Nanobody design against a DUF4649 protein

The starting design is a nanobody (VHH) that lays its CDR3 loop along a strand of its target, a DUF4649 domain-containing protein from Lactobacillales. All structures and outcomes here come from prediction rather than measurement, and real binding may differ.

Target sequence, possibly one domain of the protein: MLKITYIGGGIEKGVRKVAEYDNSAQFVANQQLEVPDFEDYLKIVEVTDDGKKIDLSESTMHGLYNYLINK

Starting nanobody: QVQLVESGGGVVQPGRSLRLSCAASGFIDSIYYMGWYRQAPGKQRELVARILILDGIPNYADSVKGRFTISRDNSKNTMYLQMNSLKPEDTAVYYCAANIESSSGVRRTHWGQGTQVTVSS

The two are predicted to dock like this:
Amino acid sequence: MLKITYIGGGIEKGVRKVAEYDNSAQFVANQQLEVPDFEDYLKIVEVTDDGKKIDLSESTMHGLYNYLINK
Amino acid sequence: QVQLVESGGGVVQPGRSLRLSCAASGFIDSIYYMGWYRQAPGKQRELVARILILDGIPNYADSVKGRFTISRDNSKNTMYLQMNSLKPEDTAVYYCAANIESSSGVRRTHWGQGTQVTVSS
């Protein structure tokens, strides 16, 4: 399970939110769509993959996507 | 609790059509999108089509563009997948899916039980 704690954008600016995916491949696939699940700039507070914390060089949805496609 | 019930699967010859239905029921806070995924034996579950609830904008996998159409009937809270020009490669279990944010702010995908579609001569 990929679990992403992030900060909402737009009208939810500053609101802490959580997203869960069965696996990281689902996140990657959904971010590749013409309209992805999340905008690239959204800030990530914490992300875990099967309970293991991921240290991102860029703490955003963009940074997570790049991490997952290069690991 | 959200419940998703698929129907309309079956066995058909290549070039024929099927229409899948998904009825959604239960308590639903915020739906970002509904859609169809499929899984063939030995393969990962893949997106086939989805429709964004806010805008009504559909997205399709490249492999089904021009052949499949997703639509929604708001009066019946039902989503449809019209599958035309079916090919053997479309053989899979098709899952209805809804991406929902709970009242606690947790966004995740909920799945139906799946319906088998088999395309063979």

Numbering runs sequentially along each chain and follows no antibody scheme. Binder Gly105 and Arg107 form backbone hydrogen bonds with the target strand carrying Val18 and Glu20, while binder Val106 and Arg108 rest against it. Nearby, binder Glu101 forms a salt bridge with target Lys17, and binder Trp111 hydrogen-bonds to target Asp22.

Binder Tyr33, Arg50 and Arg107 converge on Asp37 in a target loop. That loop also presents the hydrophobic Leu33 and Val35, which meet binder Leu47 and Leu52. Each round makes substitutions in the incumbent, the best design so far, and is judged against it.

1. What does Y33L+R50G+L52I do to the starting design? Prediction: it is strongly disfavored by the calculation. Binder Tyr33 hydrogen-bonds to target Asn30 and Asp37, Arg50 forms a salt bridge with that aspartate, and Leu52 lies against target Val35. Leucine and glycine cannot supply those polar side-chain contacts, a plausible cost, but the variant has no reliable placement and the substitutions are not separated.

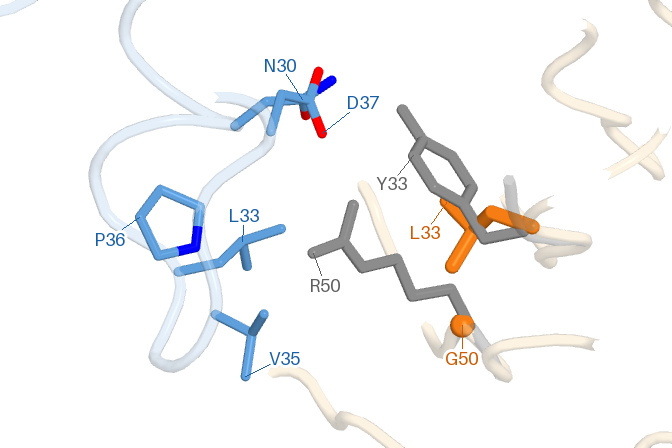
Y33L and R50G are overlaid on the earlier pose near target Asn30 and Asp37, with old side chains gray, new ones orange and target residues blue. Throughout, dashed lines are the polar contacts of just the one model drawn; the text follows the consensus of the predictions, so the two can differ.

2. How does R108F fare in CDR3? Prediction: it scores far below the incumbent. Binder Arg108 rests against target Glu20, and with phenylalanine the docking becomes uncertain. A flexible, positive side chain probably suits this acidic neighbor better than an aromatic ring does.

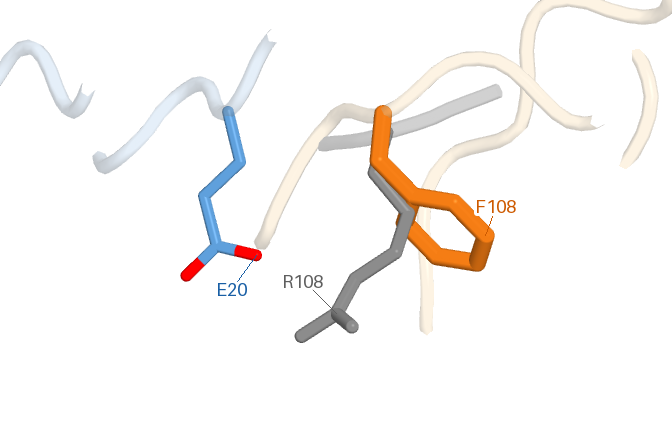
R108F is shown beside target Glu20.

3. What follows from E101H+G105R+V106L? Prediction: the modelled interaction gets much weaker. The set removes the acid that pairs with target Lys17, adds a positive charge where the binder backbone meets target Val18, and enlarges the side chain over Val18 and Glu20. Repulsion from Lys17 is conceivable, though no dependable complex emerges to show it.

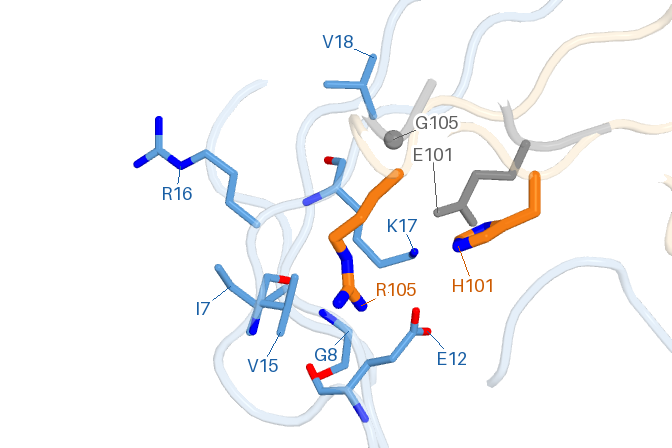
E101H and G105R are superimposed on the earlier pose near target Glu12, Lys17 and Val18.

4. Where does N59I+G105Y+R108H rank? Prediction: far below the incumbent. Binder Asn59 only grazes target Glu34 and Val35, whereas Gly105 and Arg108 sit along the target strand. The variant cannot be placed with confidence. Given round 2, losing the arginine is a reasonable suspect, but the other substitutions may contribute.

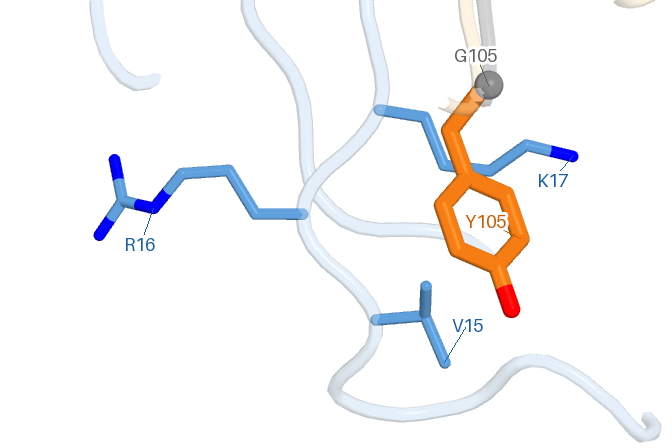
G105Y appears with target Val15, Arg16 and Lys17.

5. What is the effect of D55T in CDR2? Prediction: the variant scores about level, and the incumbent stays. Neither aspartate nor threonine keeps a lasting contact with the target, which probably explains why removing this charge matters so little.

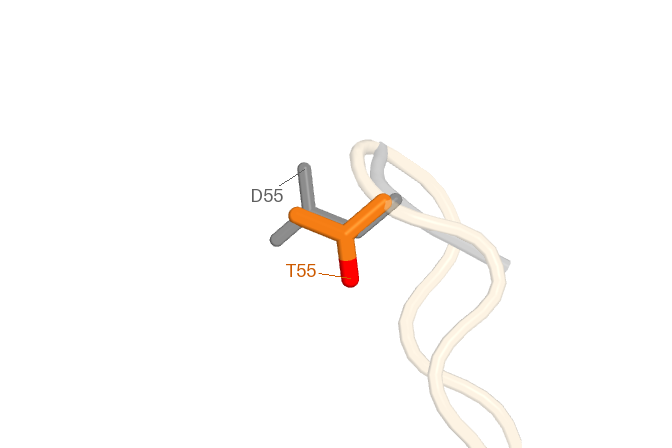
D55T is shown with no target residue near enough to draw.

6. How does N59V+V106Y compare? Prediction: the effect is negative. Binder Tyr106 keeps the valine's contacts with target Val18 and Glu20, reaches Lys3 and adds a hydrogen bond to Glu20. Binder position 59 trades a faint touch on target Glu34 and Val35 for one on Leu33. These contacts do not explain the decline.

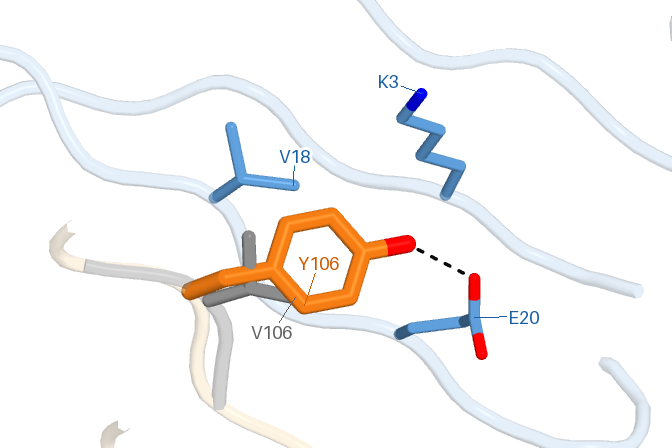
V106Y is drawn with target Lys3, Val18 and Glu20.

7. What happens with Y33L+E101Y? Prediction: the calculation disfavors the pair by a wide margin. The binder gives up both the hydroxyl suited to target Asn30 and Asp37 and the carboxylate facing Lys17. Either loss could account for the lack of a well-defined complex.

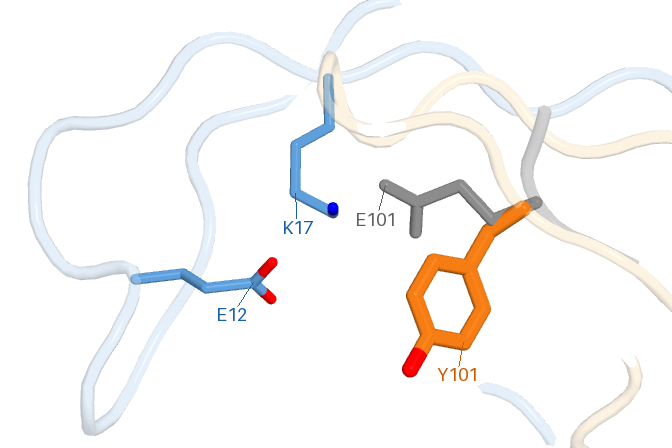
E101Y is laid onto the earlier pose beside target Glu12 and Lys17.

8. What does the calculation make of N59S+E101Q+G105V? Prediction: the effect is large and negative, with no trustworthy binding geometry. Serine shortens a side chain that hardly reaches the target. Glutamine keeps the shape of binder Glu101 without the charge that attracts target Lys17, and branched valine might disturb the backbone pairing with target Val18. Their separate effects are unresolved.

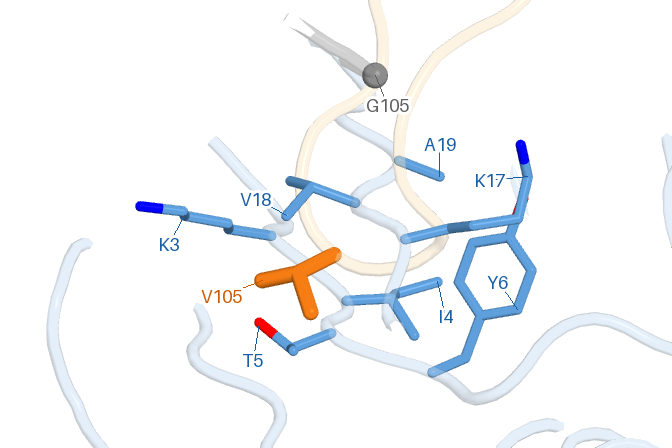
G105V is overlaid on the earlier pose near target Tyr6, Lys17 and Val18.

9. How does R108N perform? Prediction: the modelled interaction weakens sharply, and the binder's position becomes uncertain. Asparagine is polar, but short and neutral. Together with round 2, this suggests that polarity is insufficient beside target Glu20, and that arginine's reach or charge matters.

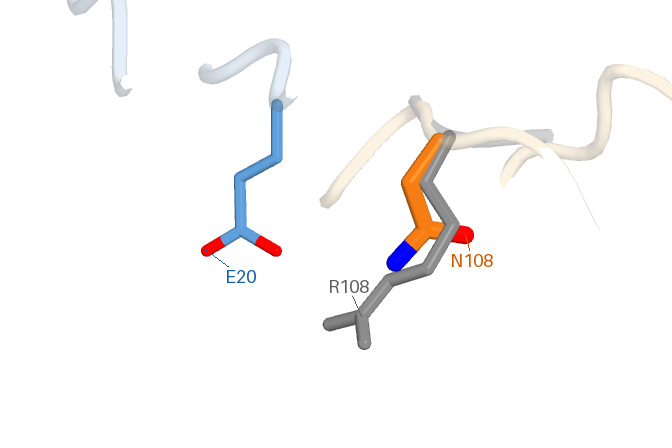
R108N is pictured next to target Glu20.

10. What comes of R50F alone? Prediction: it is heavily disfavored. Binder Arg50 leans on target Leu33, hydrogen-bonds to the Val35 backbone and pairs with Asp37. Phenylalanine could in principle cover the leucine, but offers neither polar interaction, which may be why no convincing arrangement is found.

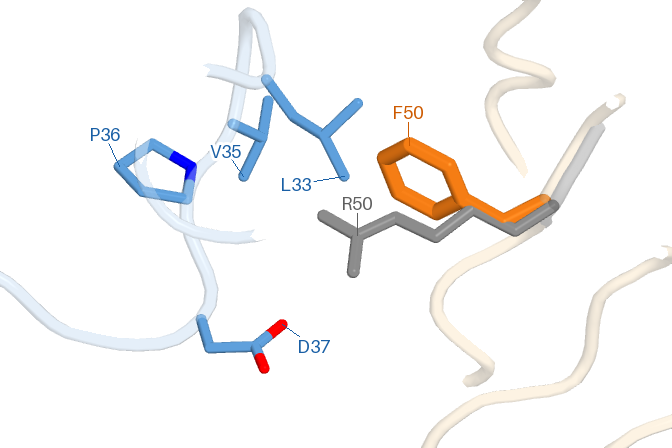
R50F is superimposed on the earlier pose with target Leu33, Val35, Pro36 and Asp37.

11. Where does Y32D+Y33N+L52V land? Prediction: far below the incumbent, without a settled pose. Binder Tyr32 only brushes target Lys17, but Tyr33 and Leu52 engage the patch formed by target Asn30, Val35 and Asp37. Their shorter replacements may fall short of it, although no single substitution can be blamed.

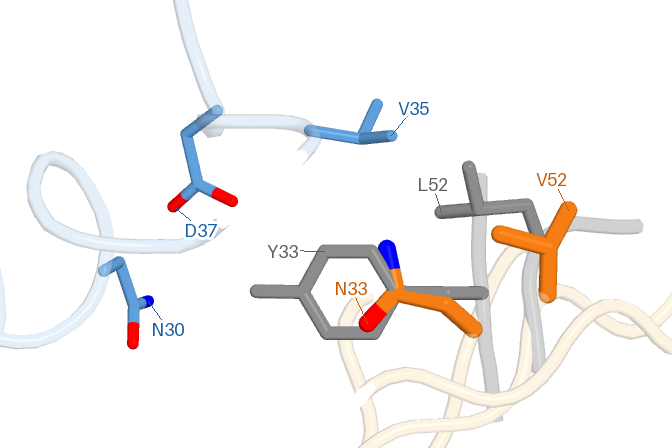
Y33N and L52V appear with target Asn30, Val35 and Asp37.

12. What does I28T+T109I change? Prediction: the pair is favored by the calculation and becomes the incumbent. Binder Thr109 has no persistent partner, whereas Ile109 nestles against target Tyr21 and Gln26. The larger hydrophobic side chain plausibly suits the aromatic ring and the carbon portion of the glutamine. Binder position 28 has no stable contact before or after, so Ile109 is the likelier contributor, though this round does not isolate it.

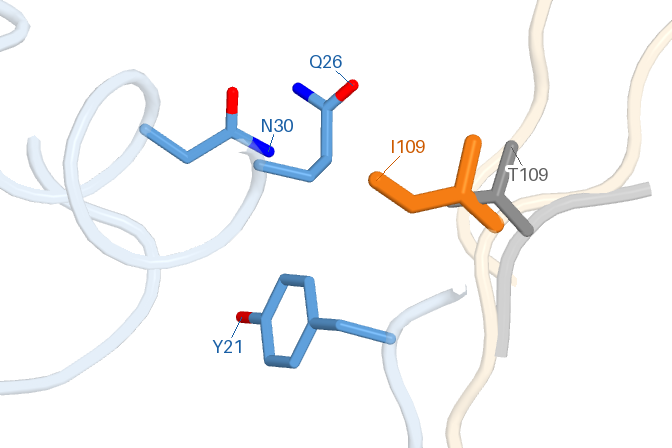
T109I is shown with target Tyr21, Gln26 and Asn30.

13. How does V106T+I109T fare? Prediction: the modelled interaction gets weaker. Binder Thr106 still lies against target Val18 and Glu20, but Thr109 loses Tyr21 and only skims Gln26. Binder Arg107 also loses its contact with target Ala19. This fits a useful role for Ile109, with the caveat that position 106 changes too.

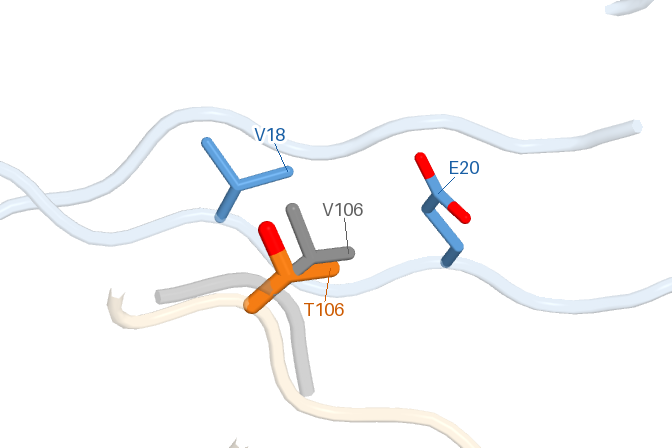
V106T is drawn beside target Val18 and Glu20.

14. What does N59Y do by itself? Prediction: the effect is roughly neutral, so it is not kept. In this incumbent, binder Asn59 hydrogen-bonds to target Glu34, while the tyrosine finds no consistent partner. Binder Gly105 regains its backbone bond to target Val18, which has lapsed in the incumbent, but binder Tyr37 loses a hydrogen bond to target Asn30 and Ile109 leaves target Tyr21. These shifts may offset one another.

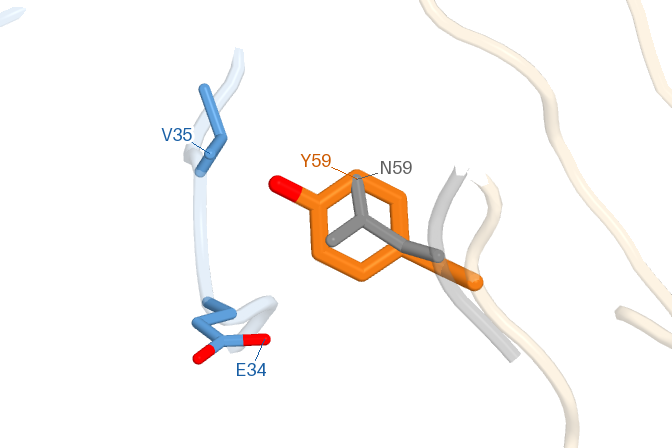
N59Y is pictured with target Glu34 and Val35.

15. How does E101Y score on its own? Prediction: far below the incumbent, with the docking left uncertain. Binder Glu101 sits near target Glu12, a like charge, so a neutral residue might seem helpful. The result suggests that its salt bridge to target Lys17 outweighs that repulsion, though tyrosine's bulk could also interfere.

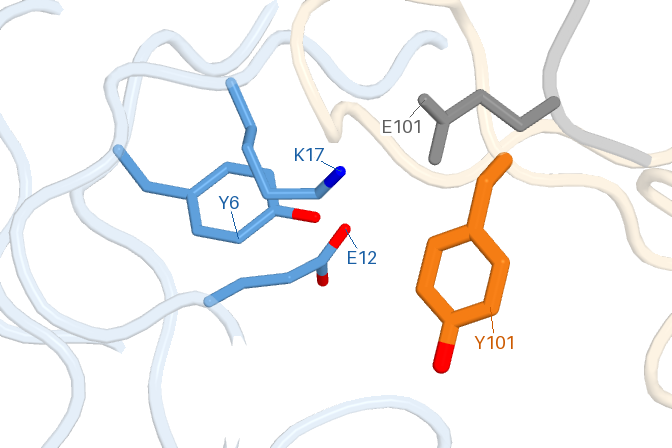
E101Y is laid onto the earlier pose near target Tyr6, Glu12 and Lys17.

16. What happens with G105L? Prediction: the modelled interaction gets stronger, and the substitution is carried forward. The incumbent's Gly105 makes only glancing contact with target Val18. Leu105 forms the backbone hydrogen bond there and lies against target Lys17, probably along its hydrocarbon stem. Binder Tyr32 gains a hydrogen bond to that lysine, while Arg107 loses contact with target Ala19. Arginine, tyrosine and valine at 105 all came with other substitutions, so those rounds never established a need for glycine.

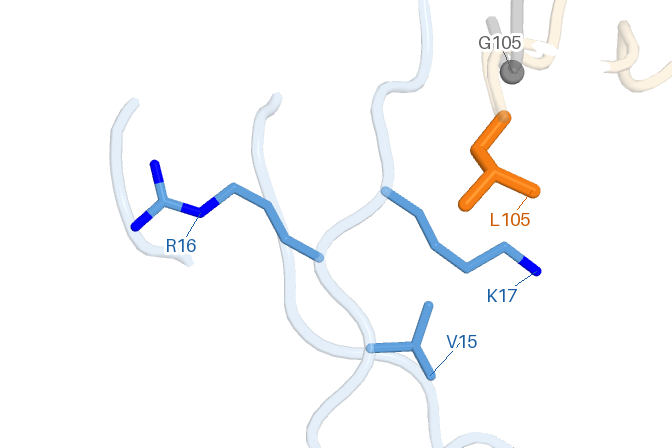
G105L is shown alongside target Val15, Arg16 and Lys17.

17. What is the result of S30R+N59Y+V106T? Prediction: it scores above the incumbent and replaces it. Binder Arg30 just reaches target Glu12, a complementary charge, where serine had no regular contact. Tyr59 settles against target Leu33, replacing asparagine's light touch on Glu34 and Val35, and Thr106 keeps the contacts with target Val18 and Glu20. Binder Arg107 gains packing against target Asp37, while binder Tyr37 loses its bond to Asn30. N59Y was neutral earlier and V106T belonged to a disfavored pair, so the credit stays with the combination in this background.

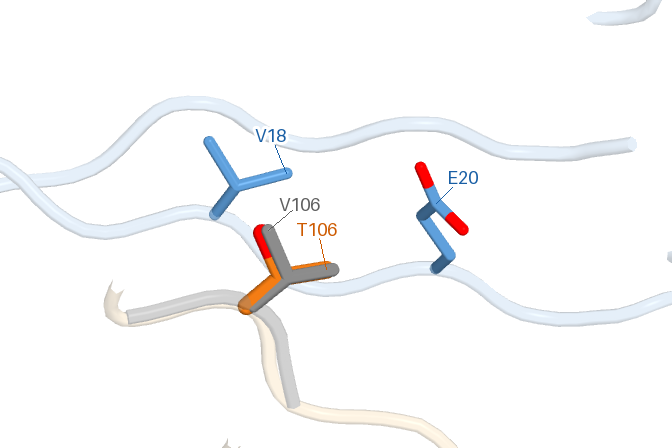
V106T appears next to target Val18 and Glu20.

18. How does R108F fare in this incumbent? Prediction: it is disfavored, though less severely than in round 2. The complex holds together, but binder Phe108 scarcely meets target Glu20, against which arginine rests. The substitutions accumulated since then may cushion the loss.

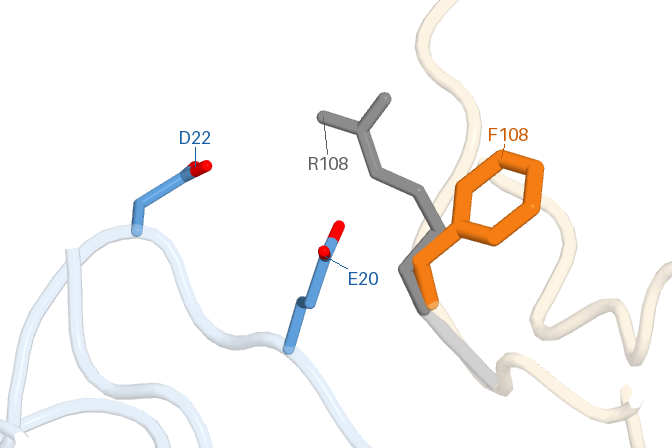
R108F is drawn with target Glu20 and Asp22.

19. What does Y33K bring? Prediction: the effect is strongly negative, and no reliable complex is obtained. Lysine might be expected to suit target Asp37, but binder Tyr33 both presses against that residue and hydrogen-bonds to it and Asn30. A positive charge apparently cannot replace the ring and its well-placed hydroxyl.

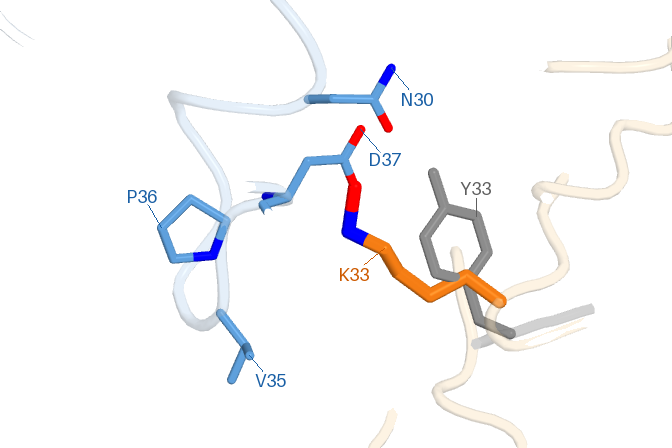
Y33K is shown near target Asn30, Val35, Pro36 and Asp37.

The best design overall comes from round 17 and carries I28T+S30R+N59Y+G105L+V106T+T109I. It scores far above the start, and its interface is predicted with confidence.

Final sequence: QVQLVESGGGVVQPGRSLRLSCAASGFTDRIYYMGWYRQAPGKQRELVARILILDGIPYYADSVKGRFTISRDNSKNTMYLQMNSLKPEDTAVYYCAANIESSSLTRRIHWGQGTQVTVSS

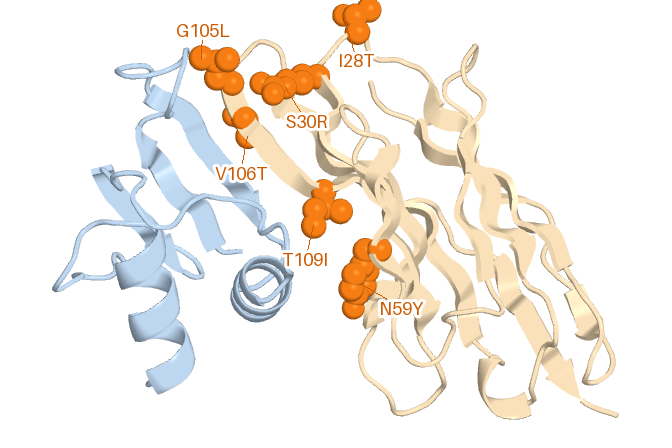
The final complex is shown with the target pale blue, the binder pale orange and the side chains that differ from the start as orange spheres.

Against this target, the predictions favor a binder that pairs its CDR3 backbone with target Val18 and Glu20 and complements the surrounding charges. That means tyrosine at binder position 33 for target Asn30 and Asp37, arginine at 50 for the Val35 backbone, glutamate at 101 for Lys17 and arginine at 108 beside Glu20. Binder Arg107 links the strand to target Asp37 and Phe38, although, like Leu47 and Trp111, it is never varied.

Around this core, the predictions favor hydrophobic packing: leucine at binder 105 against target Lys17 and, less directly supported, isoleucine at 109 against Tyr21 and Gln26. Binder Leu52 and Tyr59 cover target Val35 and Leu33 in the best design, and a compact valine or threonine fits at 106. The substitutions to avoid are those that swap the charged residues at binder 50, 101 or 108 for aromatic rings, shorten Arg108 to a neutral amide, or take away the ring and hydroxyl of Tyr33.